The target is a probable Brix domain-containing ribosomal biogenesis protein from Vulcanisaeta: MGLIVLTSSRDASIRMRQFLNELELVIPNAVKVNRGKSSIIEIAGKALSLGADRILYIGSRGGNPGFIRFLRVKEGVIEVMPYLIRIFGVKLLIDMPINVKGRQKARSGVVVSLGEYVEVTDLLSEQLGLPSMRVYDFESVRGMYDVIFLIHRVENAYEVQILNGRDLGPYGPFMKISDVIYVKPRVIRIG

The starting design is a 63-residue minibinder: PTYKELLADAQDGFKNAGTQDAKDVFQSLIDQLKFTIDFTAPGDKDDPELVAAIASLIDRLKA

Here is the predicted structure of the unmutated complex.
């Protein structure tokens, strides 16, 4: 699996940029490319030049992260995958009064369902190129990976907690997301 | 137990831990519980699966 370009809607707010900075650290093989005023075609060209075959696209809603789309980049084509995840809320690690010493770029990660198996775990596992597990306790996964993307059900949504894989301390943003929303796939020609 | 009760338990575990490794894990749990509490809206229920997983780890660390 090649690199993953992490980018956003145009003219990202400070909050969006902070969110992407936190995600870049915790997603193995991710590299942030600032969207600025660039078209998605220009971003895809940058992705190809970096050796990336995927774009993780974070859309904005009122200056905050609002949804996630998944793009594939190959041979002059952008494939917009038929999946969307809505983001209902985000709490950034930088906003918390906690001290996370020694945070480094994650080299491995795992997507974990706590308790119930959920479809969004499989989607994130596939799209991020990470293994997935279902667990009922932390000891069955602790110490195996640099980072854990912990998914658990809350009411009609899911919370995603990004944890240090060894000591379970906070390692990235806390998110509340939808289940997988299926949408029409698209193909965009580059050129 | 609630997230707040678990936070108190983890803080107690930190205070009484006999090794630095245990203190470090208790500190990480304290940080994670503070984050989780801050993100949990007033009136929302604590997730019983997460509560159980954290409680189990605290018990193992104290043993």
């Amino acid at each position: 699996m090649g690199l993953i370009v992490l980018t956003s809607s145009r003219d990202a707010s400070i909050r969006m940029r902070q969110f992407l900075n936190e995600l870049e650290l915790v997603i193995p093989n991710a590299v942030k490319v600032n969207r600025g005023k660039s078209s998605i075609i220009e971003i895809a060209g940058k992705a190809l030049s970096l050796g990336a075959d995927r774009i993780l696209y974070i859309g904005s809603r009122g200056g905050n992260p609002g949804f996630i789309r998944f793009l594939r980049v190959k041979e002059g084509v952008i494939e917009v995958m038929p999946y969307l995840i809505r983001i209902f809320g985000v709490k950034l690690l930088i906003d918390m009064p906690i001290n996370v010493k020694g945070r480094q770029k994650a080299r491995s990660g795992v997507v974990v369902s706590l308790g119930e198996y959920v479809e969004v775990t499989d989607l994130l596992s596939e799209q991020l190129g990470l293994p997935s597990m279902r667990v009922y306790d932390f000891e069955s996964v602790r110490g195996m990976y640099d980072v854990i993307f912990l998914i658990h059900r809350v009411e009609n949504a899911y919370e995603v907690q990004i944890l240090n894989g060894r000591d379970l301390g906070p390692y990235g943003p806390f998110m509340k997301i939808s289940d997988v929303i299926y949408v029409k796939p698209r193909v965009i020609r580059i050129g | 137990p609630t997230y707040k009760e678990l936070l108190a338990d983890a803080q107690d575990g930190f205070k009484n831990a006999g090794t630095q490794d245990a203190k470090d894990v208790f500190q990480s749990l304290i940080d994670q519980l503070k984050f989780t509490i801050d993100f949990t809206a007033p009136g929302d229920k604590d997730d019983p699966e997460l509560v159980a997983a954290i409680a189990s780890l605290i018990d193992r660390l104290k043993a």

The binder's second helix lies across target strands and loops around Lys91, Pro170 and Phe174. The following loop meets target His152, and the third helix rests against target Leu114, Phe138 and Glu139.

All structures and binding outcomes here are computed predictions, with no experimental measurements behind them. Each round compares a mutant with the incumbent, the best design so far.

## Round 1: L50F

Is binding to the target preserved, improved, or reduced following L50F?

Prediction: Reduced. Binder Leu50, in the third helix, nestles against target Leu114 and Phe138. Phe50 finds no lasting contact and the binder docks differently, suggesting that the ring fits poorly here. The starting design remains the incumbent.

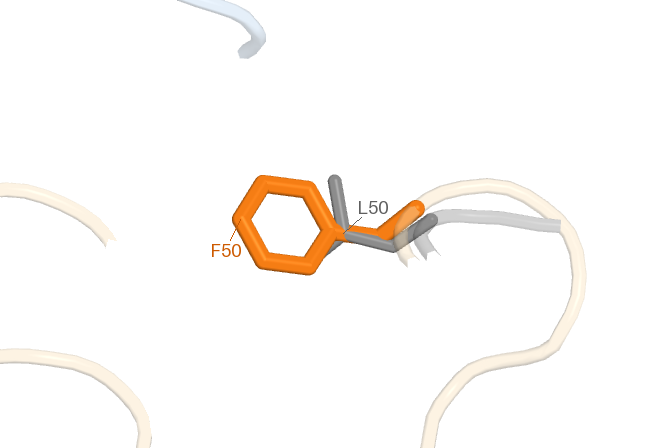
L50F, with the old binder laid onto the new pose, the old side chain gray, the new one orange, and no target residue (otherwise blue) near enough to draw. Throughout, dashed lines are the polar contacts of just the one model drawn; the description keeps to bonds found in a majority of the models.

## Round 2: D44E

Which better describes the D44E variant: a stronger binder than the incumbent, or a weaker one?

Prediction: A far stronger binder. Asp44, in the binder's loop, has no steady partner, whereas Glu44 forms a salt bridge with target Lys176. The extra methylene probably brings the carboxylate within reach. The backbone of binder Phe39 also gains a hydrogen bond to that lysine, and binder Leu50 now meets target His152. D44E is carried forward.

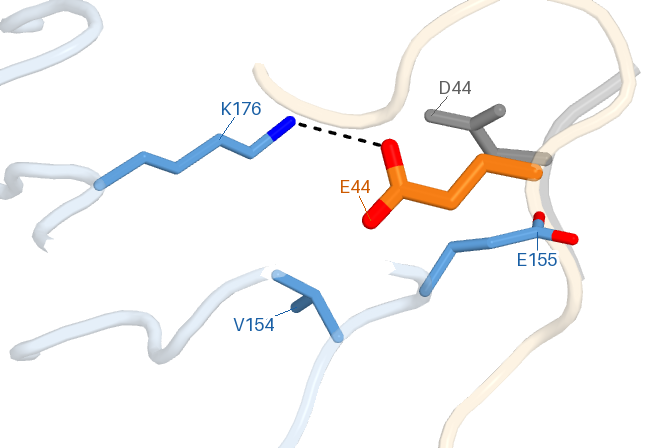
D44E beside target Val154, Glu155 and Lys176.

## Round 3: Y3F

Is the Y3F variant expected to bind the target more strongly?

Prediction: No, it appears comparable. Tyr3, in the binder's first helix, only grazes target His152. Removing its hydroxyl leaves no steady contact, at little apparent cost. Tyr3 stays.

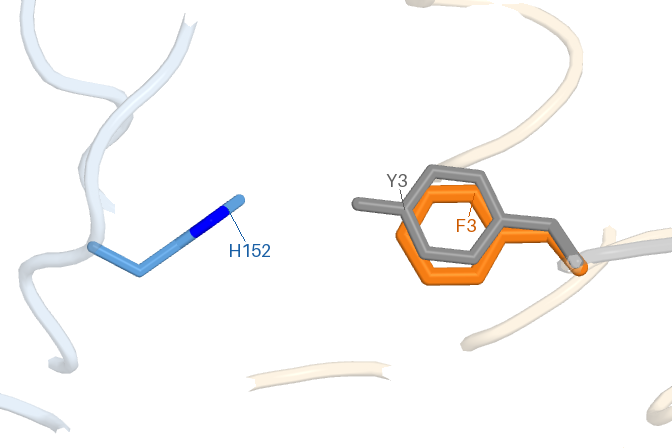
Y3F near target His152.

## Round 4: F35E

Is it correct to say that F35E outperforms the incumbent in binding the target?

Prediction: No, it underperforms by a wide margin. Binder Phe35, in the second helix, covers target Lys91, Leu93, Met96, Ile98, Pro170 and Phe174. This largely nonpolar patch probably cannot compensate a carboxylate for lost water. The binder relocates, with Glu35 touching target Phe67 and forming a salt bridge to target Arg69. The mutation is dropped.

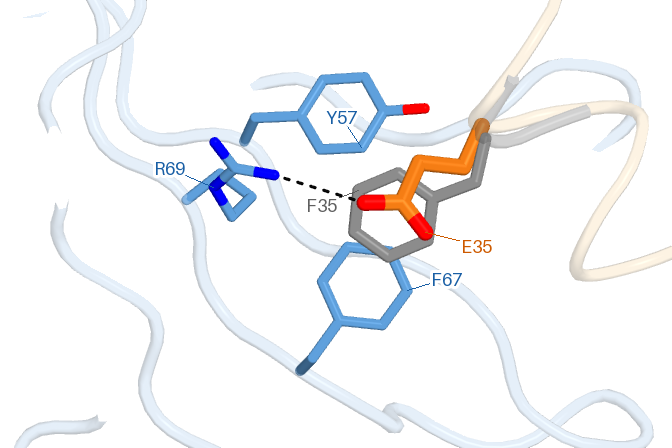
F35E with target Tyr57, Phe67 and Arg69, the old binder laid onto the new pose.

## Round 5: E49D

How does E49D affect complex formation with the target?

Prediction: It is essentially unaffected. At this position in the binder's third helix, either acid lies against target Leu114 and Gly115, so the extra length seems unimportant. Glu49 stays.

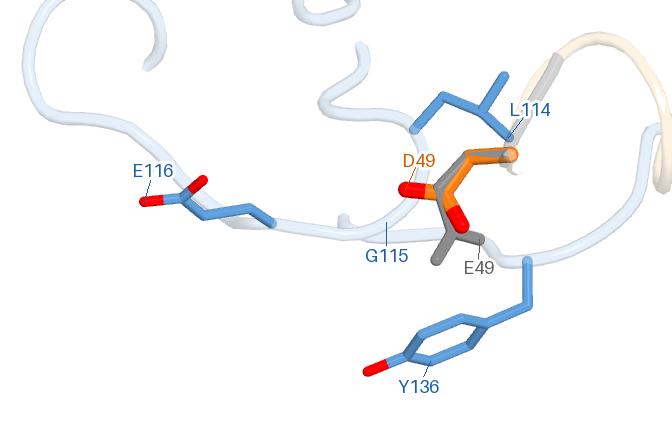
E49D beside target Leu114, Gly115, Glu116 and Tyr136.

## Round 6: Q32Y

Does Q32Y preserve, improve, or reduce binding?

Prediction: Binding is greatly reduced. Binder Gln32, in the second helix, hydrogen-bonds to target Gln161 and leans on target Leu163. Tyrosine may be too bulky and rigid to do the same, but the variant cannot be placed reliably, so its contacts are unknown. Gln32 stays.

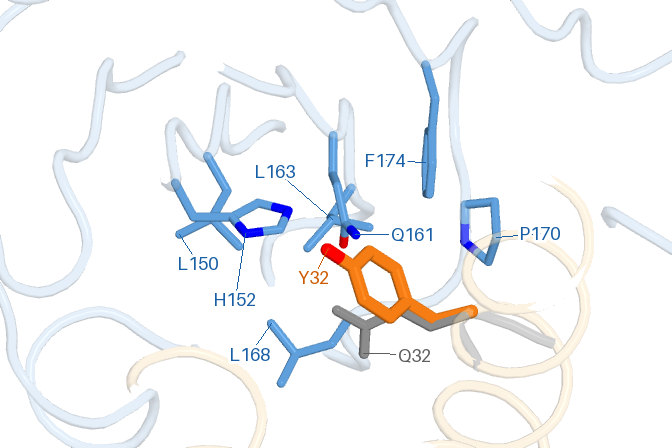
Q32Y laid onto the earlier pose, among target residues including Gln161, Leu163 and Phe174.

## Round 7: F35M

Is the F35M variant a stronger binder than the incumbent, or a weaker one?

Prediction: A stronger binder. Binder Met35 keeps the ring's contacts with target Lys91, Leu93, Met96, Pro170 and Phe174, while trading Ile98 for Pro173. Unlike glutamate, methionine preserves the nonpolar character, and its flexibility may let it follow the surface better than phenylalanine. F35M joins D44E in the incumbent.

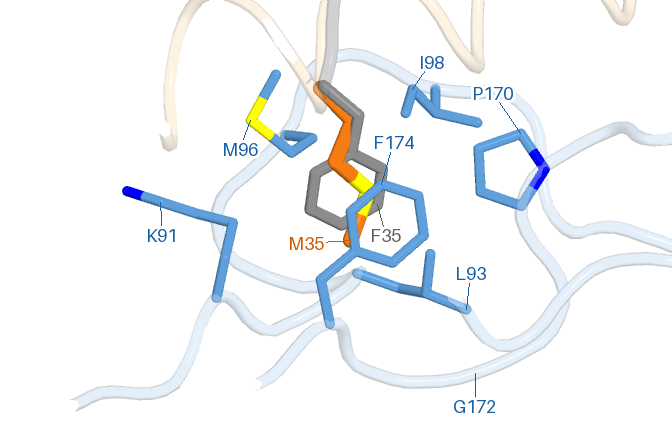
F35M among target residues including Leu93, Met96, Pro170 and Phe174.

## Round 8: L50Q

Is the L50Q variant predicted to bind more strongly?

Prediction: No, it appears to bind far more weakly. Binder Leu50's contacts with target Leu114, Phe138 and His152 disappear, and Gln50 merely brushes target Arg186 in an altered pose. A polar amide probably suits the original, mostly hydrophobic niche poorly. Leu50 stays.

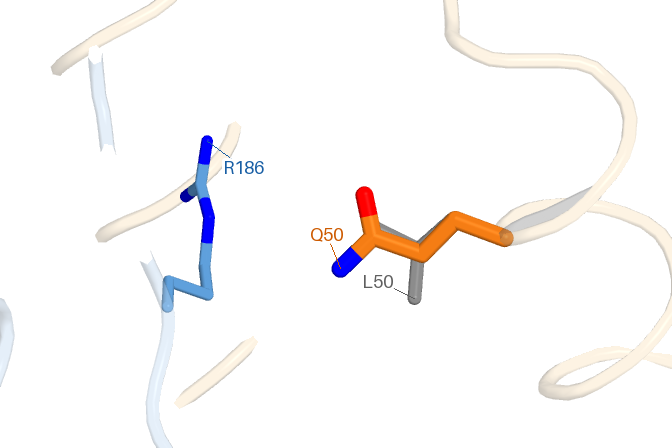
L50Q near target Arg186, the old binder laid onto the new pose.

## Round 9: I54R

Is it fair to say that I54R outperforms the incumbent?

Prediction: No, it underperforms. Binder Ile54, in the third helix, hardly reaches target Phe138, whereas Arg54 rests against it. Binder Gln32 and Glu44 gain contacts with target Pro170 and Val154, respectively, while binder Ala53 loses target Leu114. These changes do not clearly explain the result, though a charge beside a nonpolar patch may be costly. Ile54 stays.

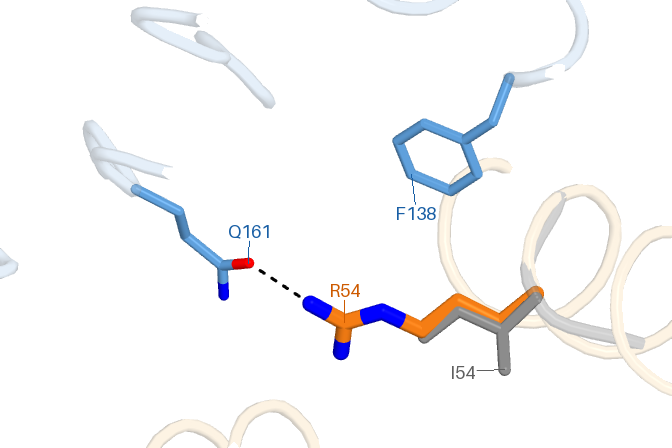
I54R beside target Phe138 and Gln161.

## Round 10: R60V

What does R60V do to complex formation?

Prediction: Complex formation is strongly disfavored. Binder Arg60, in the third helix, lies against target Glu139. Val60 holds no steady contact, and the binder sits differently. Valine's short reach, lack of charge and low helix propensity could all contribute. Arg60 stays.

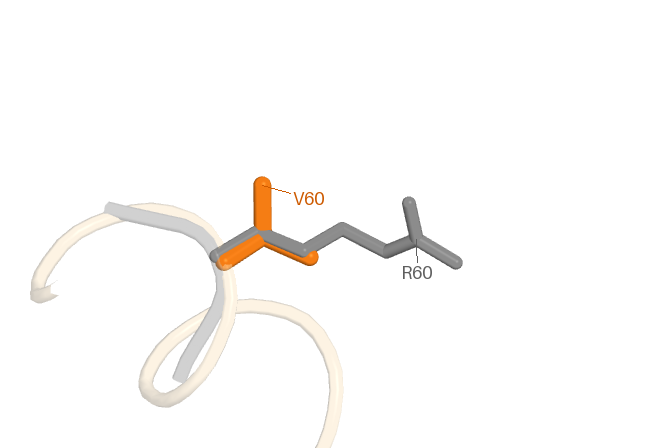
R60V, the old binder laid onto the new pose, with no target residue near enough to draw.

## Round 11: D31S

Is binding preserved, improved, or reduced following D31S?

Prediction: Preserved. Binder Asp31, in the second helix, touches target Ile98 and Pro170, while the smaller Ser31 reaches only the proline. Neither the charge nor the isoleucine contact seems necessary. The incumbent is unchanged.

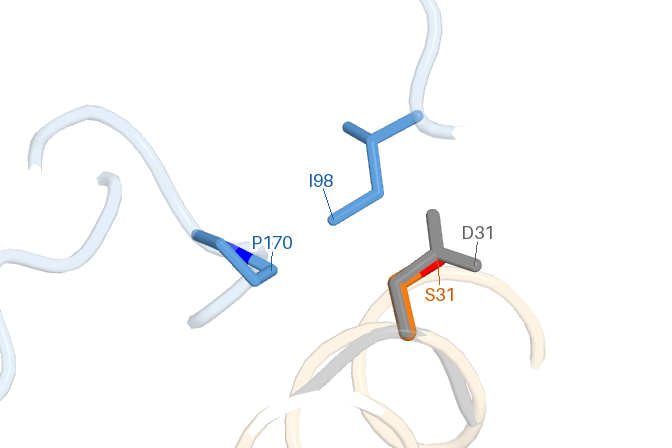
D31S beside target Ile98 and Pro170.

## Round 12: E49W

Does E49W make a stronger binder than the incumbent, or a weaker one?

Prediction: Neither; it is expected to bind about equally well. Binder Trp49 retains glutamate's contacts with target Leu114 and Gly115 and adds target Tyr136. The broader contact brings no evident benefit, so Glu49 stays.

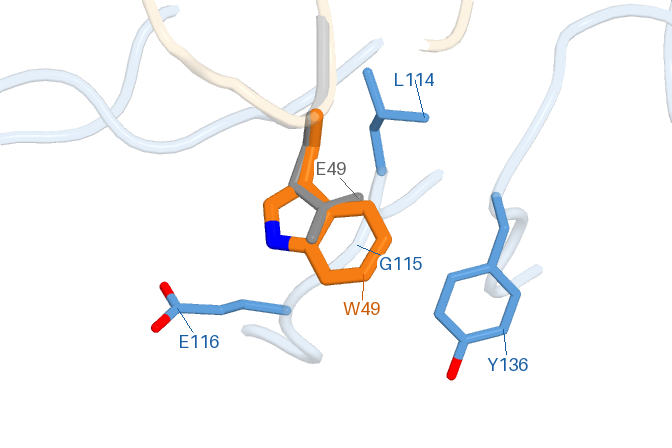
E49W beside target Leu114, Gly115, Glu116 and Tyr136.

## Round 13: R60L

Is the R60L variant expected to bind more strongly?

Prediction: No, it appears to bind more weakly. Binder Leu60 keeps arginine's contact with target Glu139, which may explain why it costs less than valine. It cannot offer a positive charge near that acid, a plausible reason for the remaining deficit. Arg60 stays.

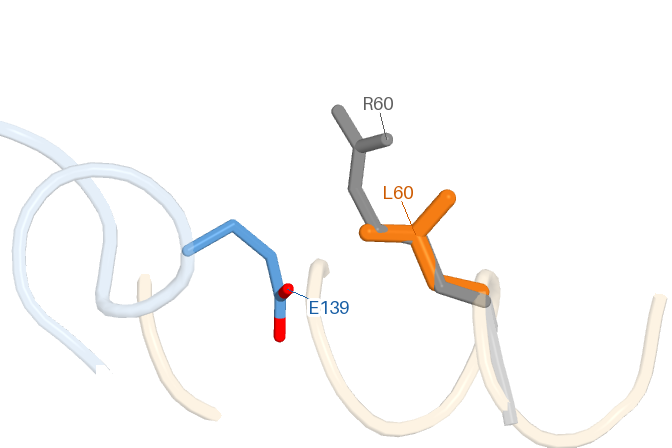
R60L beside target Glu139.

## Round 14: L50A

Does the L50A variant outperform the incumbent in binding?

Prediction: No, it underperforms badly. Binder Ala50 makes no lasting contact, and the pose changes. A methyl group is probably too small to fill leucine's place among target Leu114, Phe138 and His152. Leu50 stays.

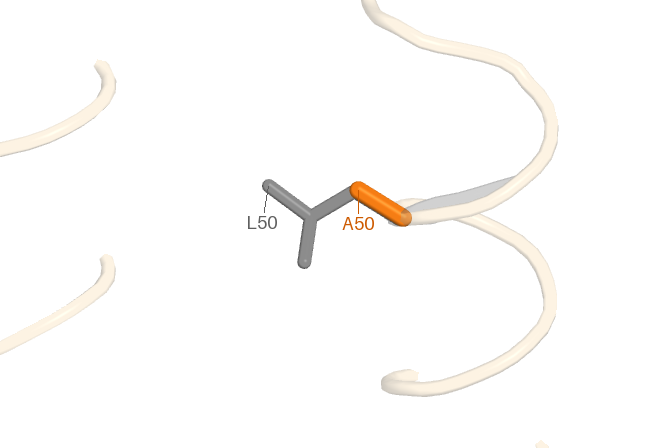
L50A, the old binder laid onto the new pose, with no target residue within drawing range.

## Round 15: D31M

What effect does D31M have on complex formation?

Prediction: Essentially none. Like serine, binder Met31 keeps target Pro170 and loses target Ile98. Although both neighbors are nonpolar, a hydrophobic side chain offers no apparent advantage. Asp31 stays.

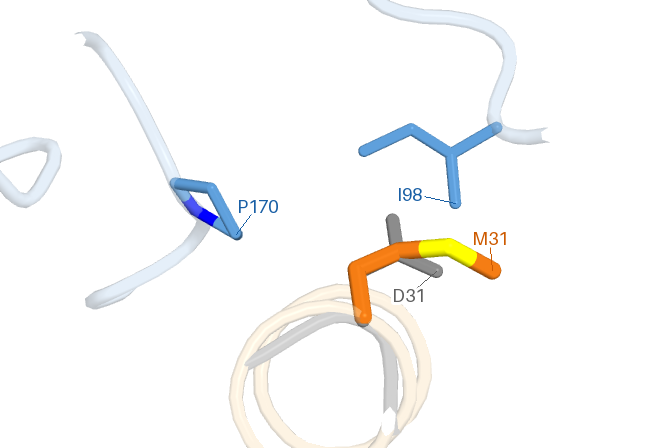
D31M beside target Ile98 and Pro170.

## Round 16: D47S

Does D47S preserve, improve, or reduce binding?

Prediction: Binding is preserved. In the binder's loop, Ser47 loses aspartate's packing against target His152 but still hydrogen-bonds to it, which may suffice. Shifts elsewhere, including binder Glu44 approaching the like-charged target Glu159, bring no evident net cost. Asp47 stays.

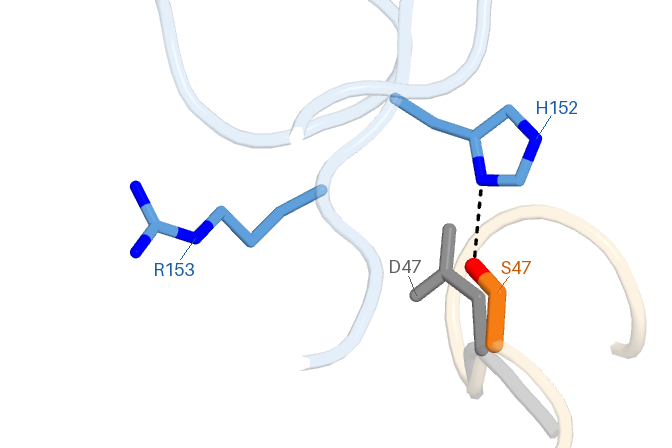
D47S beside target His152 and Arg153.

## Round 17: K34R

Which describes the K34R variant: a stronger binder than the incumbent, or a weaker one?

Prediction: Neither; modelled binding is about the same. In the binder's second helix, Lys34 and Arg34 carry the same charge, and each only skims target Met96. Lys34 stays.

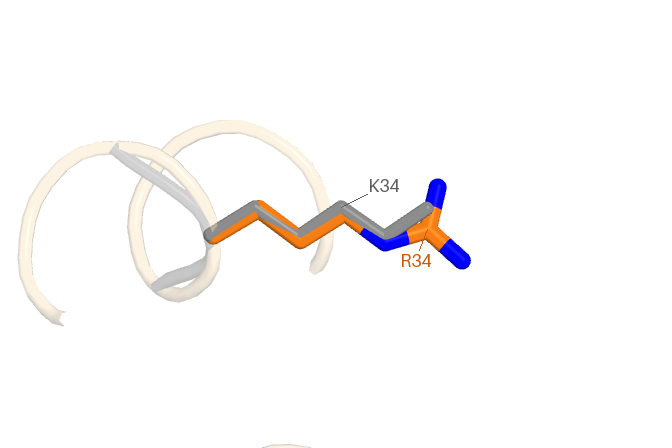
K34R, with no target residue near enough to draw.

## Round 18: F39Y

Is the F39Y variant predicted to bind more strongly?

Prediction: No, it appears to bind far more weakly. Binder Phe39, in the second helix, sits among target Gly89, Val90, Lys91, Glu159, Phe174, Met175 and Lys176. An added hydroxyl may lack room or a hydrogen-bond partner there, though the variant yields no dependable pose to confirm this. Phe39 stays.

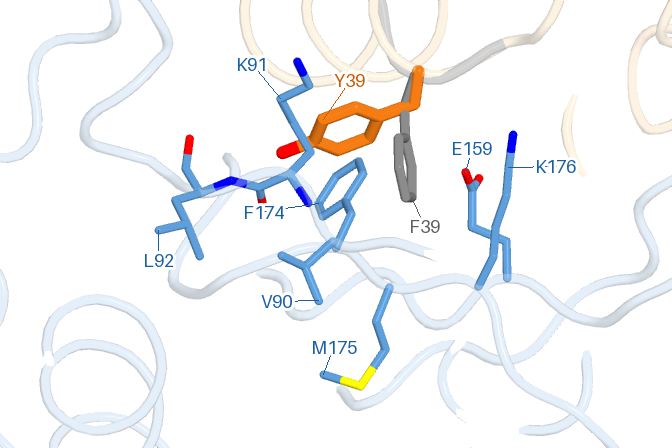
F39Y laid onto the earlier pose, among target residues including Val90, Lys91, Phe174 and Lys176.

## What the target wants

The best design is D44E/F35M, predicted to bind far better than the start, with a confidently modelled interface: PTYKELLADAQDGFKNAGTQDAKDVFQSLIDQLKMTIDFTAPGEKDDPELVAAIASLIDRLKA

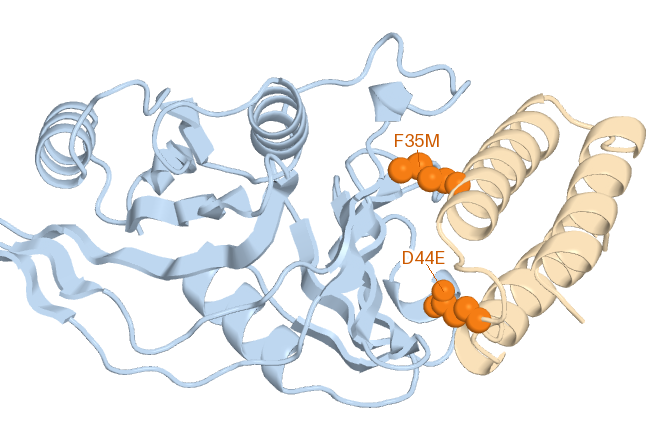
The final complex, with the target pale blue, the binder pale orange and the D44E/F35M side chains as orange spheres.

The predictions favor well-fitted nonpolar side chains at binder positions 35, 39 and 50: methionine against target Leu93, Met96 and Pro170, phenylalanine on the strands around target Val90 and Phe174, and leucine against target Leu114 and Phe138. Around these, they favor binder Gln32 hydrogen-bonding to target Gln161, binder Glu44 reaching target Lys176, and the binder's long, positive Arg60 beside target Glu139.

On the binder, they disfavor an acid at 35, tyrosine at 32 or 39, arginine at 54, valine or leucine at 60, and a larger, smaller or polar replacement at 50. Positions 3, 31, 34, 47 and 49 tolerate the mutations tried without predicted gain. Matching size and chemistry at the sensitive positions appears to matter more than simply adding contacts.